Client: The target is a sigma-70 family RNA polymerase sigma factor from Bacteroidota.

Target sequence: MNIKKINDDVVSRLKNDDREAFKYLYDEYWFLLFNQAYKRLPNEEIVKGLIQDLFADIWQNRSKLVIQTSIVAYLKQALKYKIFNYIKAQIVREKYIAKIAGNNHLPNSNQTEQQINYLELQKAISHCIASLPLQPQRVYLLKHEQDMSYLEIADHLQISVSTVEKHMIKALKIIRQQIKGIYRE

Starting binder: MPSLLEQLIFIFELIPEILEEIKKASSSSSSSSSKKKKELEDELSDLYDEFMDLAFKIYKENKR

Here is the predicted structure of the unmutated complex.
Amino acid sequence: MNIKKINDDVVSRLKNDDREAFKYLYDEYWFLLFNQAYKRLPNEEIVKGLIQDLFADIWQNRSKLVIQTSIVAYLKQALKYKIFNYIKAQIVREKYIAKIAGNNHLPNSNQTEQQINYLELQKAISHCIASLPLQPQRVYLLKHEQDMSYLEIADHLQISVSTVEKHMIKALKIIRQQIKGIYRE
Amino acid sequence: MPSLLEQLIFIFELIPEILEEIKKASSSSSSSSSKKKKELEDELSDLYDEFMDLAFKIYKENKR
């Protein structure tokens, strides 16, 4: 079975406005996506809405669709983004309501329009990871390159799980500080 | 579908929002506040993991 050939066929058909390809994609993956989202948001109506929005976005933007991974991986990542965006919107909404109740100040002109040199940021992230201290770097790469669990990393390196966690926290802090330095400048 | 970098920046910006909500939940001693804090901490853990995954994918793409 050729997953790359199946992906290329579905994407090509979608770009040609093939509604049967769209229906196939929806029918094949809806249940998998629902179960994944429901584990994080146990609210049936919200999850159904997020999945509907996901597929509506795919159809609406089908001419620009680029899938470099498997269709399953693409859909799972797109769903993850929808969930995170929902969470962010809930937090923003709660802040807005609290400010109206307390201060009568409306949030924001859109501060997310900060100018970003994406190439510079990509290079800085890559350099930051390559330059991590030895033990945080080892733990980070075992986790994210080789998909090892913290328990597996601890056994592999012959250290405690608590020490693995400390190394990951240090790696996280360094990478976030590097991005903060560039992104805020 | 946003690029890897766009996804990473979105999560980078969301993390401080979750941390602020955890602080609010921590300043209350109610049991419902403790449940909310735990849920936020679990979400933060997921955001950290996704952030680190995206950073690695960006690193791997630039290893030429």

Consultant: Every structure and every change in binding here is computed, not measured.

Client: Binder E17 touches target I91 and pairs with K95, while binder E50 meets target Q77, K80 and F84. If we make E17D and E50A, do we lose affinity?

Consultant: No, predicted affinity is kept. The pose shifts, leaving A50 against target F84 while D17 takes over Q77 and the salt bridge to K80. That handover may compensate. The starting design remains the incumbent, our best so far.

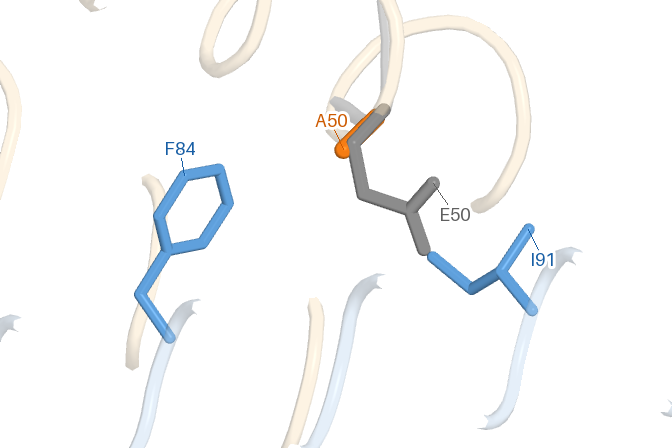
E50A by target F84 and I91, with the old binder laid onto the new pose; in close-ups, old side chains are gray, new ones orange and target residues blue. These views use one predicted model apiece and draw its polar contacts as dashes; the discussion ignores those that don't recur across predictions.

Client: Binder I9 lies against target L121 and Y183, and binder L14 against F84 and K88. So if I introduce I9M and L14Y, plus E50Y at the K80 salt bridge, does binding go down?

Consultant: No, it holds steady in the prediction, so the incumbent stays. In a shifted pose, M9 adds target I179, Y14 moves to K80, and Y50 covers F84, K88 and I91. New packing may offset the lost bridge.

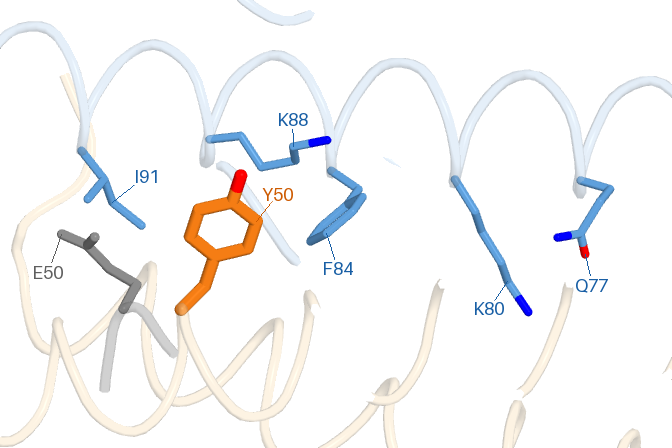
E50Y with target Q77, K80, F84, K88 and I91.

Client: Binder M52 nestles among target Y140, H144, A171, L172 and I175, and binder E61 grazes Q122. Could M52A and E61S, with I9H beside target L121, cost the binder some of its grip?

Consultant: Yes, the predicted grip loosens greatly, and no reliable pose emerges. Alanine probably leaves a hydrophobic pocket underfilled, and histidine may be too polar for its site, but their effects cannot be separated.

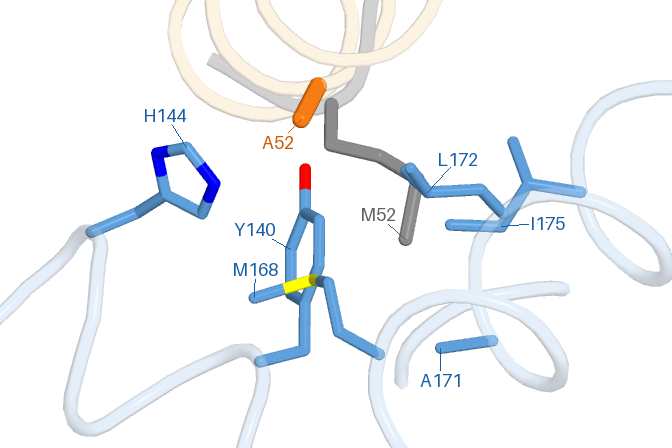
M52A with target Y140, H144, M168, A171, L172 and I175.

Client: Binder L8 rests on target I125, and binder I15 just brushes R176. Is the L8A, I15E mutant a gain or a loss for binding, in your view?

Consultant: Seemingly a large loss, as modelled. E15 forms a salt bridge with target R176, but A8 has no lasting contact and binder F12 leaves Y183. Losing leucine's bulk, or putting a charge near hydrophobic packing, could outweigh the bridge.

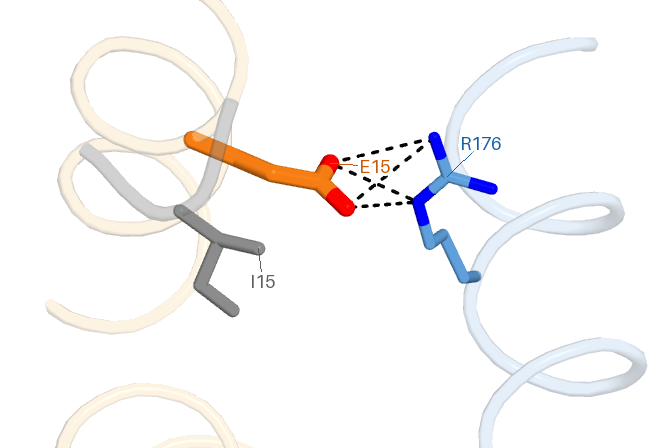
I15E beside target R176.

Client: Binder F10 touches target Y81, F84, N85 and K88. If we make F10M, along with M52F in the pocket by target Y140, do we lose affinity?

Consultant: Yes, predicted affinity falls sharply, with no dependable pose. A rigid ring may not fit where methionine bends, or the target's Y81 and F84 may need their aromatic partner.

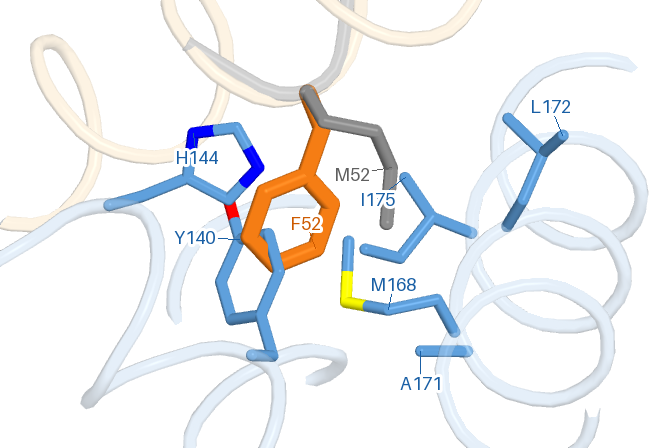
M52F laid onto the earlier pose, with target Y140, H144, M168, A171, L172 and I175.

Client: Binder F56 contacts target Y140, L141, H144 and E145. If I introduce F56L, and I15Q at the fringe of target R176, does binding go down?

Consultant: No, it is predicted to hold steady. L56 keeps those partners and the backbone hydrogen bond to target Y140, suggesting that a ring is optional. Q15 hydrogen-bonds to R176, but the incumbent stands.

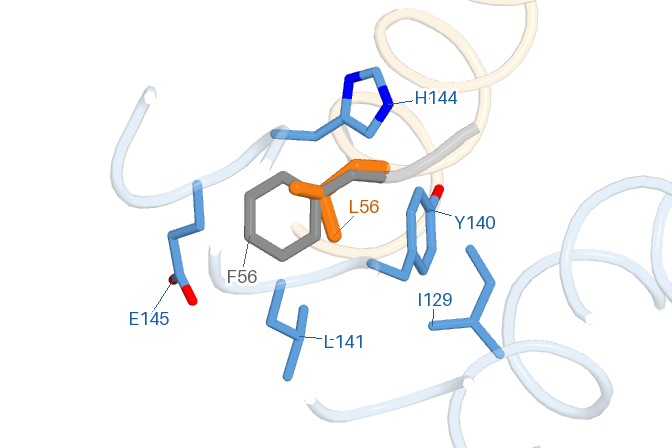
F56L with target I129, Y140, L141, H144 and E145.

Client: Binder L19 hardly reaches target R176, while binder E43 pairs with R40 and touches I87. Could L19E and E43I cost some grip?

Consultant: No, the predicted grip tightens, and this mutant becomes the incumbent. E19 forms a salt bridge with target R176, and I43 gives up its bridge but packs against R40 and I87. A better-placed charge and a greasier neighbour for I87 may both help.

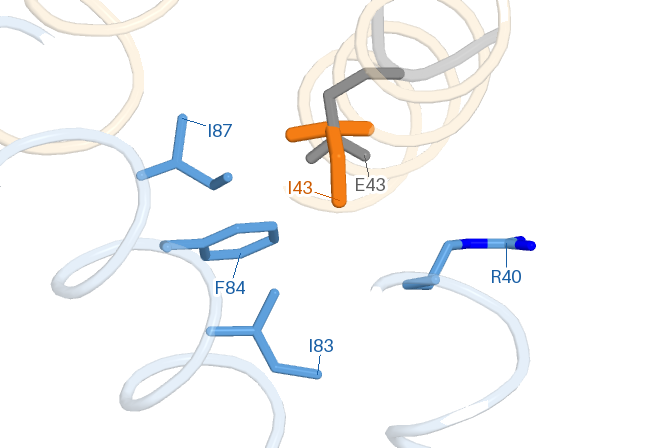
E43I with target R40, I83, F84 and I87.

Client: In that incumbent, binder I11 lies on target Y81 and F84, and binder A55 faintly touches I125, I129, Y140 and I175. Is I11G with A55K a gain or a loss?

Consultant: Seemingly a heavy loss, with no trustworthy pose predicted. Lysine probably forces a long, charged chain into a tight hydrophobic space, while glycine removes packing and tends to weaken helices.

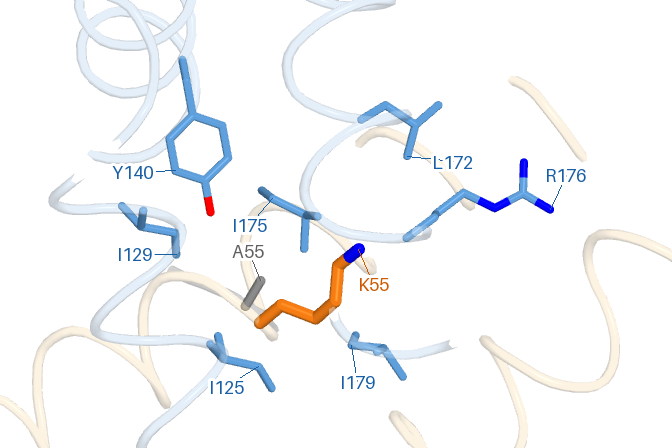
A55K laid onto the earlier pose, with target I125, I129, Y140, L172, I175, R176 and I179.

Client: Binder L5 touches target Y118, L121 and Q122, and binder D49 skims K143 and H144. If we make L5Y and D49Y, do we lose affinity?

Consultant: No, computed affinity is kept, as is the incumbent. Y5 adds a hydrogen bond to target Q122, and Y49 settles against K143 and H144. Small contact losses elsewhere may cancel these additions.

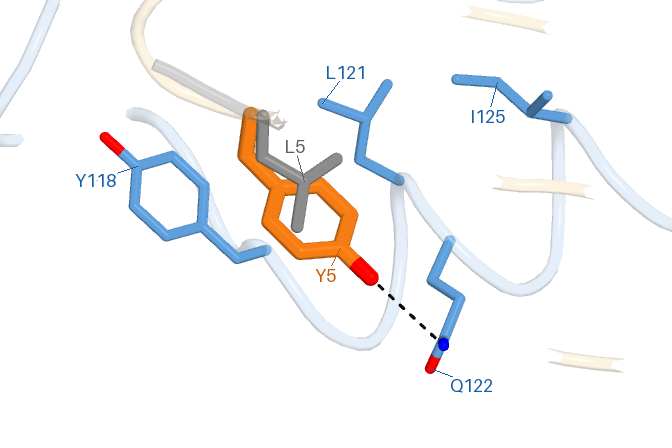
L5Y with target Y118, L121, Q122 and I125.

Client: Take binder I15 near target R176, D49 near K143 and F56 on Y140. If I introduce I15M, D49L and F56W, does binding go down?

Consultant: No, modelled binding holds steady, and nothing is carried forward. M15 leans on target R176, L49 finds no consistent partner, and W56 keeps phenylalanine's contacts. That site apparently has room for a larger ring.

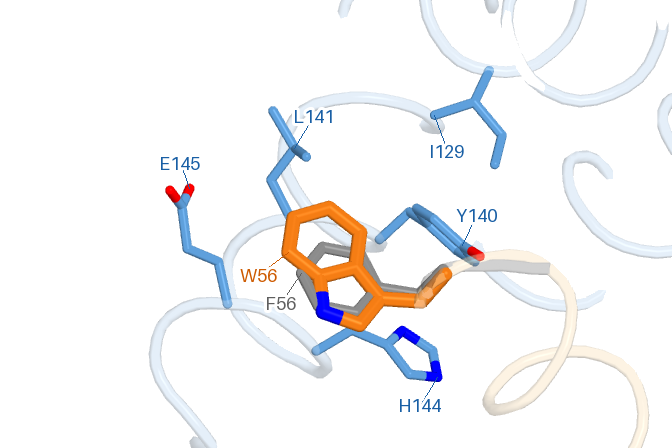
F56W with target I129, Y140, L141, H144 and E145.

Client: Binder E17 now pairs with target K88 and touches I91, and M52 still fills its pocket by Y140. Could E17L and M52L cost some grip?

Consultant: No, the predicted grip stays as before, and the incumbent remains. L17 keeps target I91, and binder E20 picks up K95, perhaps replacing the lost bridge. L52 retains just target Y140 and L172, which may be enough.

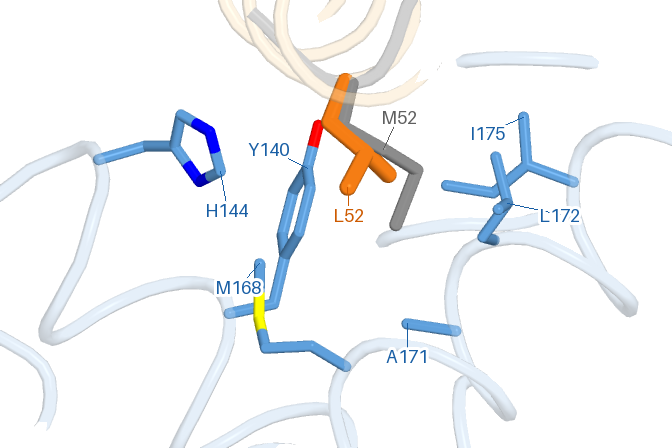
M52L with target Y140, H144, M168, A171, L172 and I175.

Client: Binder F12 contacts target R176, I179, K180 and Y183. Binder I58 meets Q122 and I125, and binder Y59 meets S126, I129 and A130. Is F12K, I58E, Y59Q a gain or a loss?

Consultant: Seemingly a severe loss, and the prediction yields no convincing pose. Hydrophobic packing is probably stripped away, and K12 may be repelled by target R176 and K180. No single replacement can be blamed.

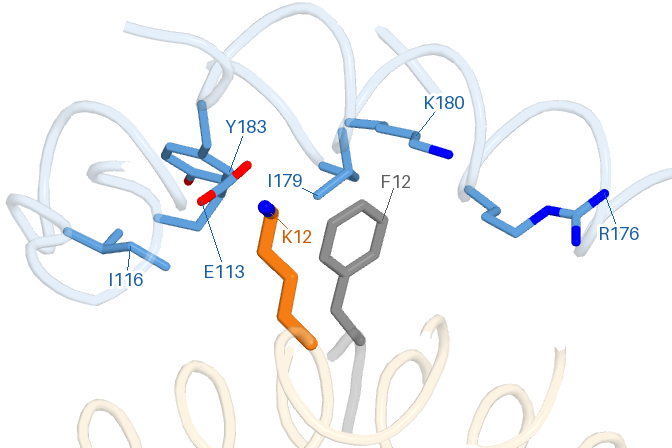
F12K with target E113, I116, R176, I179, K180 and Y183.

Client: If we instead make F12Y by target I179, M52L by Y140 and I58V by I125, do we lose affinity?

Consultant: No, predicted affinity is kept, leaving the incumbent in place. Y12 hydrogen-bonds to the backbone of target K180, V58 keeps isoleucine's partners, and L52 again holds Y140 and L172. Similar side chains seem to preserve the essential packing.

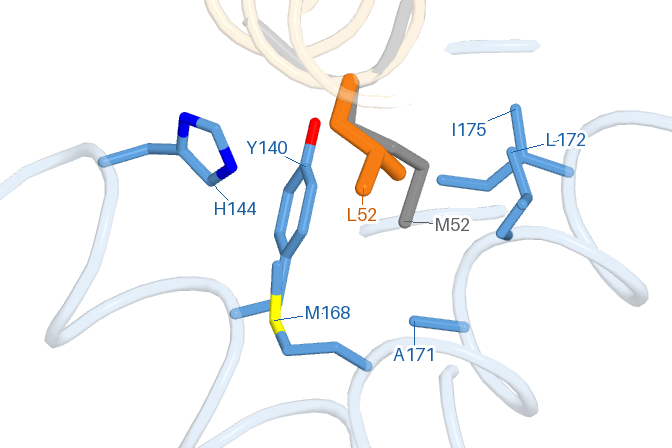
M52L beside target Y140, H144, M168, A171, L172 and I175.

Client: Binder L5 sits on target Y118, L121 and Q122, binder I18 grazes I87 and I91, and binder E39 touches P42. If I introduce L5E, I18V and E39M, does binding go down?

Consultant: No, it goes up in the prediction, giving a new incumbent. E5 keeps leucine's partners and hydrogen-bonds to target Q122, V18 stays marginal, and M39 moves to L41. That hydrophobic pairing may help. Y5 made a Q122 bond without a gain, so the bond alone is a weak explanation.

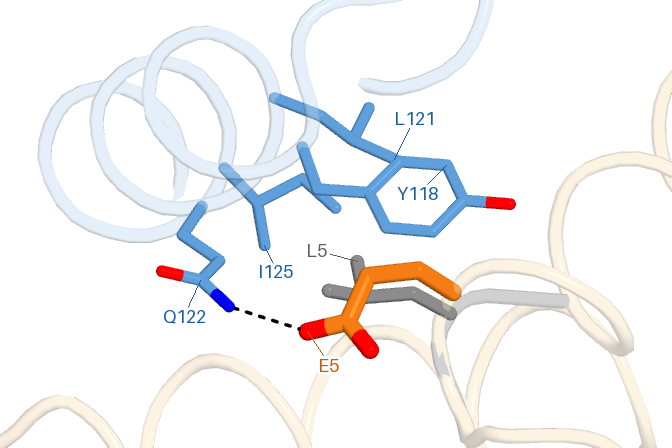
L5E with target Y118, L121, Q122 and I125.

Client: Binder E5 now bonds to target Q122, binder E21 touches I91 near the like-charged E94, and binder F51 contacts L172, I175, R176 and I179. Could E5M, E21M and F51L cost some grip?

Consultant: No, the modelled grip is unchanged, and so is the incumbent. M5 loses the hydrogen bond and L51 keeps only target R176. However, M21 removes the repulsion and binder L8 reaches target I125 and I179, possibly balancing things.

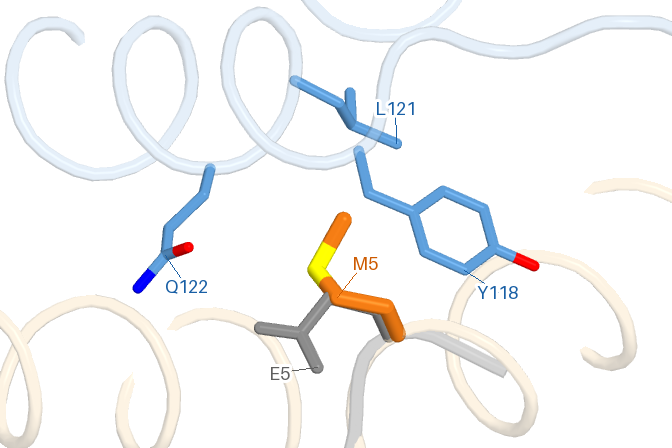
E5M with target Y118, L121 and Q122.

Client: Binder E20 has no regular partner, while binder E50 bonds to target Q77, Y81 and K80 and touches F84. Is E20M with E50Y a gain or a loss?

Consultant: Seemingly neither; the prediction is a wash, so we keep the incumbent. M20 stays unengaged, while Y50 packs against the same target residues as glutamate, apparently trading polar bonds for surface contact.

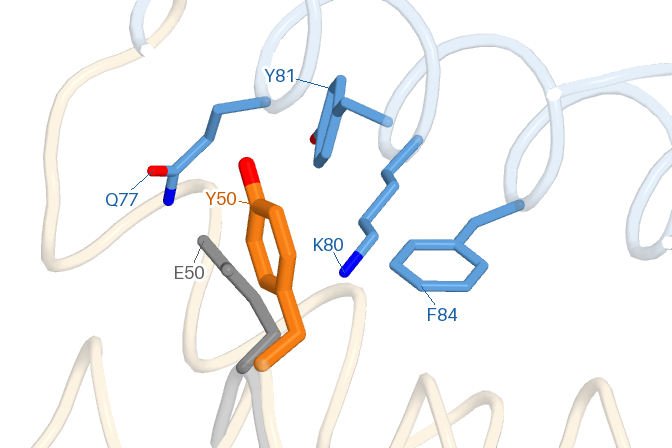
E50Y with target Q77, K80, Y81 and F84.

Client: Binder I15 still brushes target R176, and F56 still holds Y140, L141, H144 and E145. If we make I15D and F56V, do we lose affinity?

Consultant: Yes, predicted affinity falls steeply. The pose shifts, D15 merely grazes target R40, and V56 loses L141 and the backbone bond to Y140. Valine may be too short, though both mutants with an acid at binder position 15 fare badly, so aspartate is also suspect.

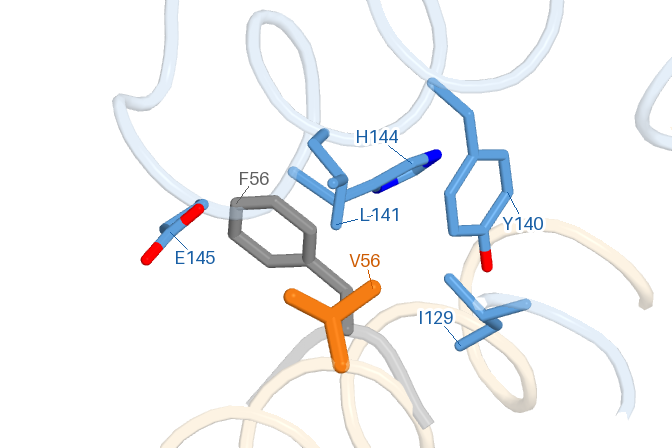
F56V with target I129, Y140, L141, H144 and E145.

Client: Which design comes out best, and what does this target want?

Consultant: The best predicted binder carries L19E and E43I, then L5E, I18V and E39M: MPSLEEQLIFIFELIPEVEEEIKKASSSSSSSSSKKKKMLEDILSDLYDEFMDLAFKIYKENKR

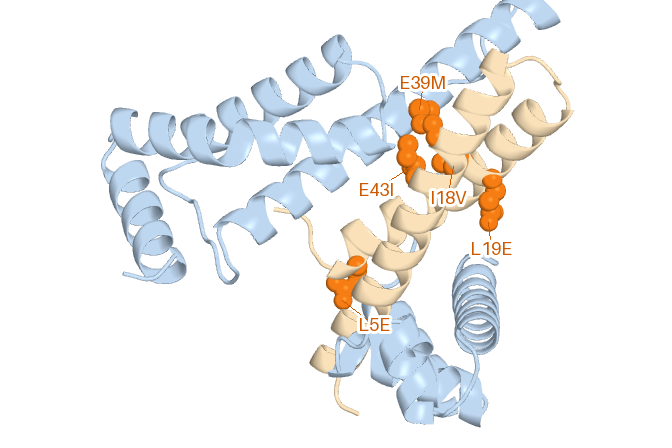
The final complex, with the target pale blue, the binder pale orange and side chains changed from the start as orange spheres.

Consultant: The predictions favor hydrophobic coverage of several target patches. Binder F10, I11 and L14 cover the area around target F84, while phenylalanine or tyrosine at binder position 12 meets I179 and Y183. The pocket by target Y140 and L172 takes methionine or leucine at position 52, and neighbouring 56 accepts leucine, phenylalanine or tryptophan. Binder 55 seems best kept small, with isoleucine or valine at 58 and tyrosine at 59 facing target I125 and I129.

Around these, the predictions favor binder E19 by target R176, I43 by I87, M39 by L41 and E5 by Q122, though each arrives with other replacements. Binder positions 17, 49 and 50 are permissive. The things to avoid, all inferred from combined replacements, are charges at binder 12, 55 or 58, acids at 15, alanine or phenylalanine at 52, and shrinking 8, 11 or 56 too far.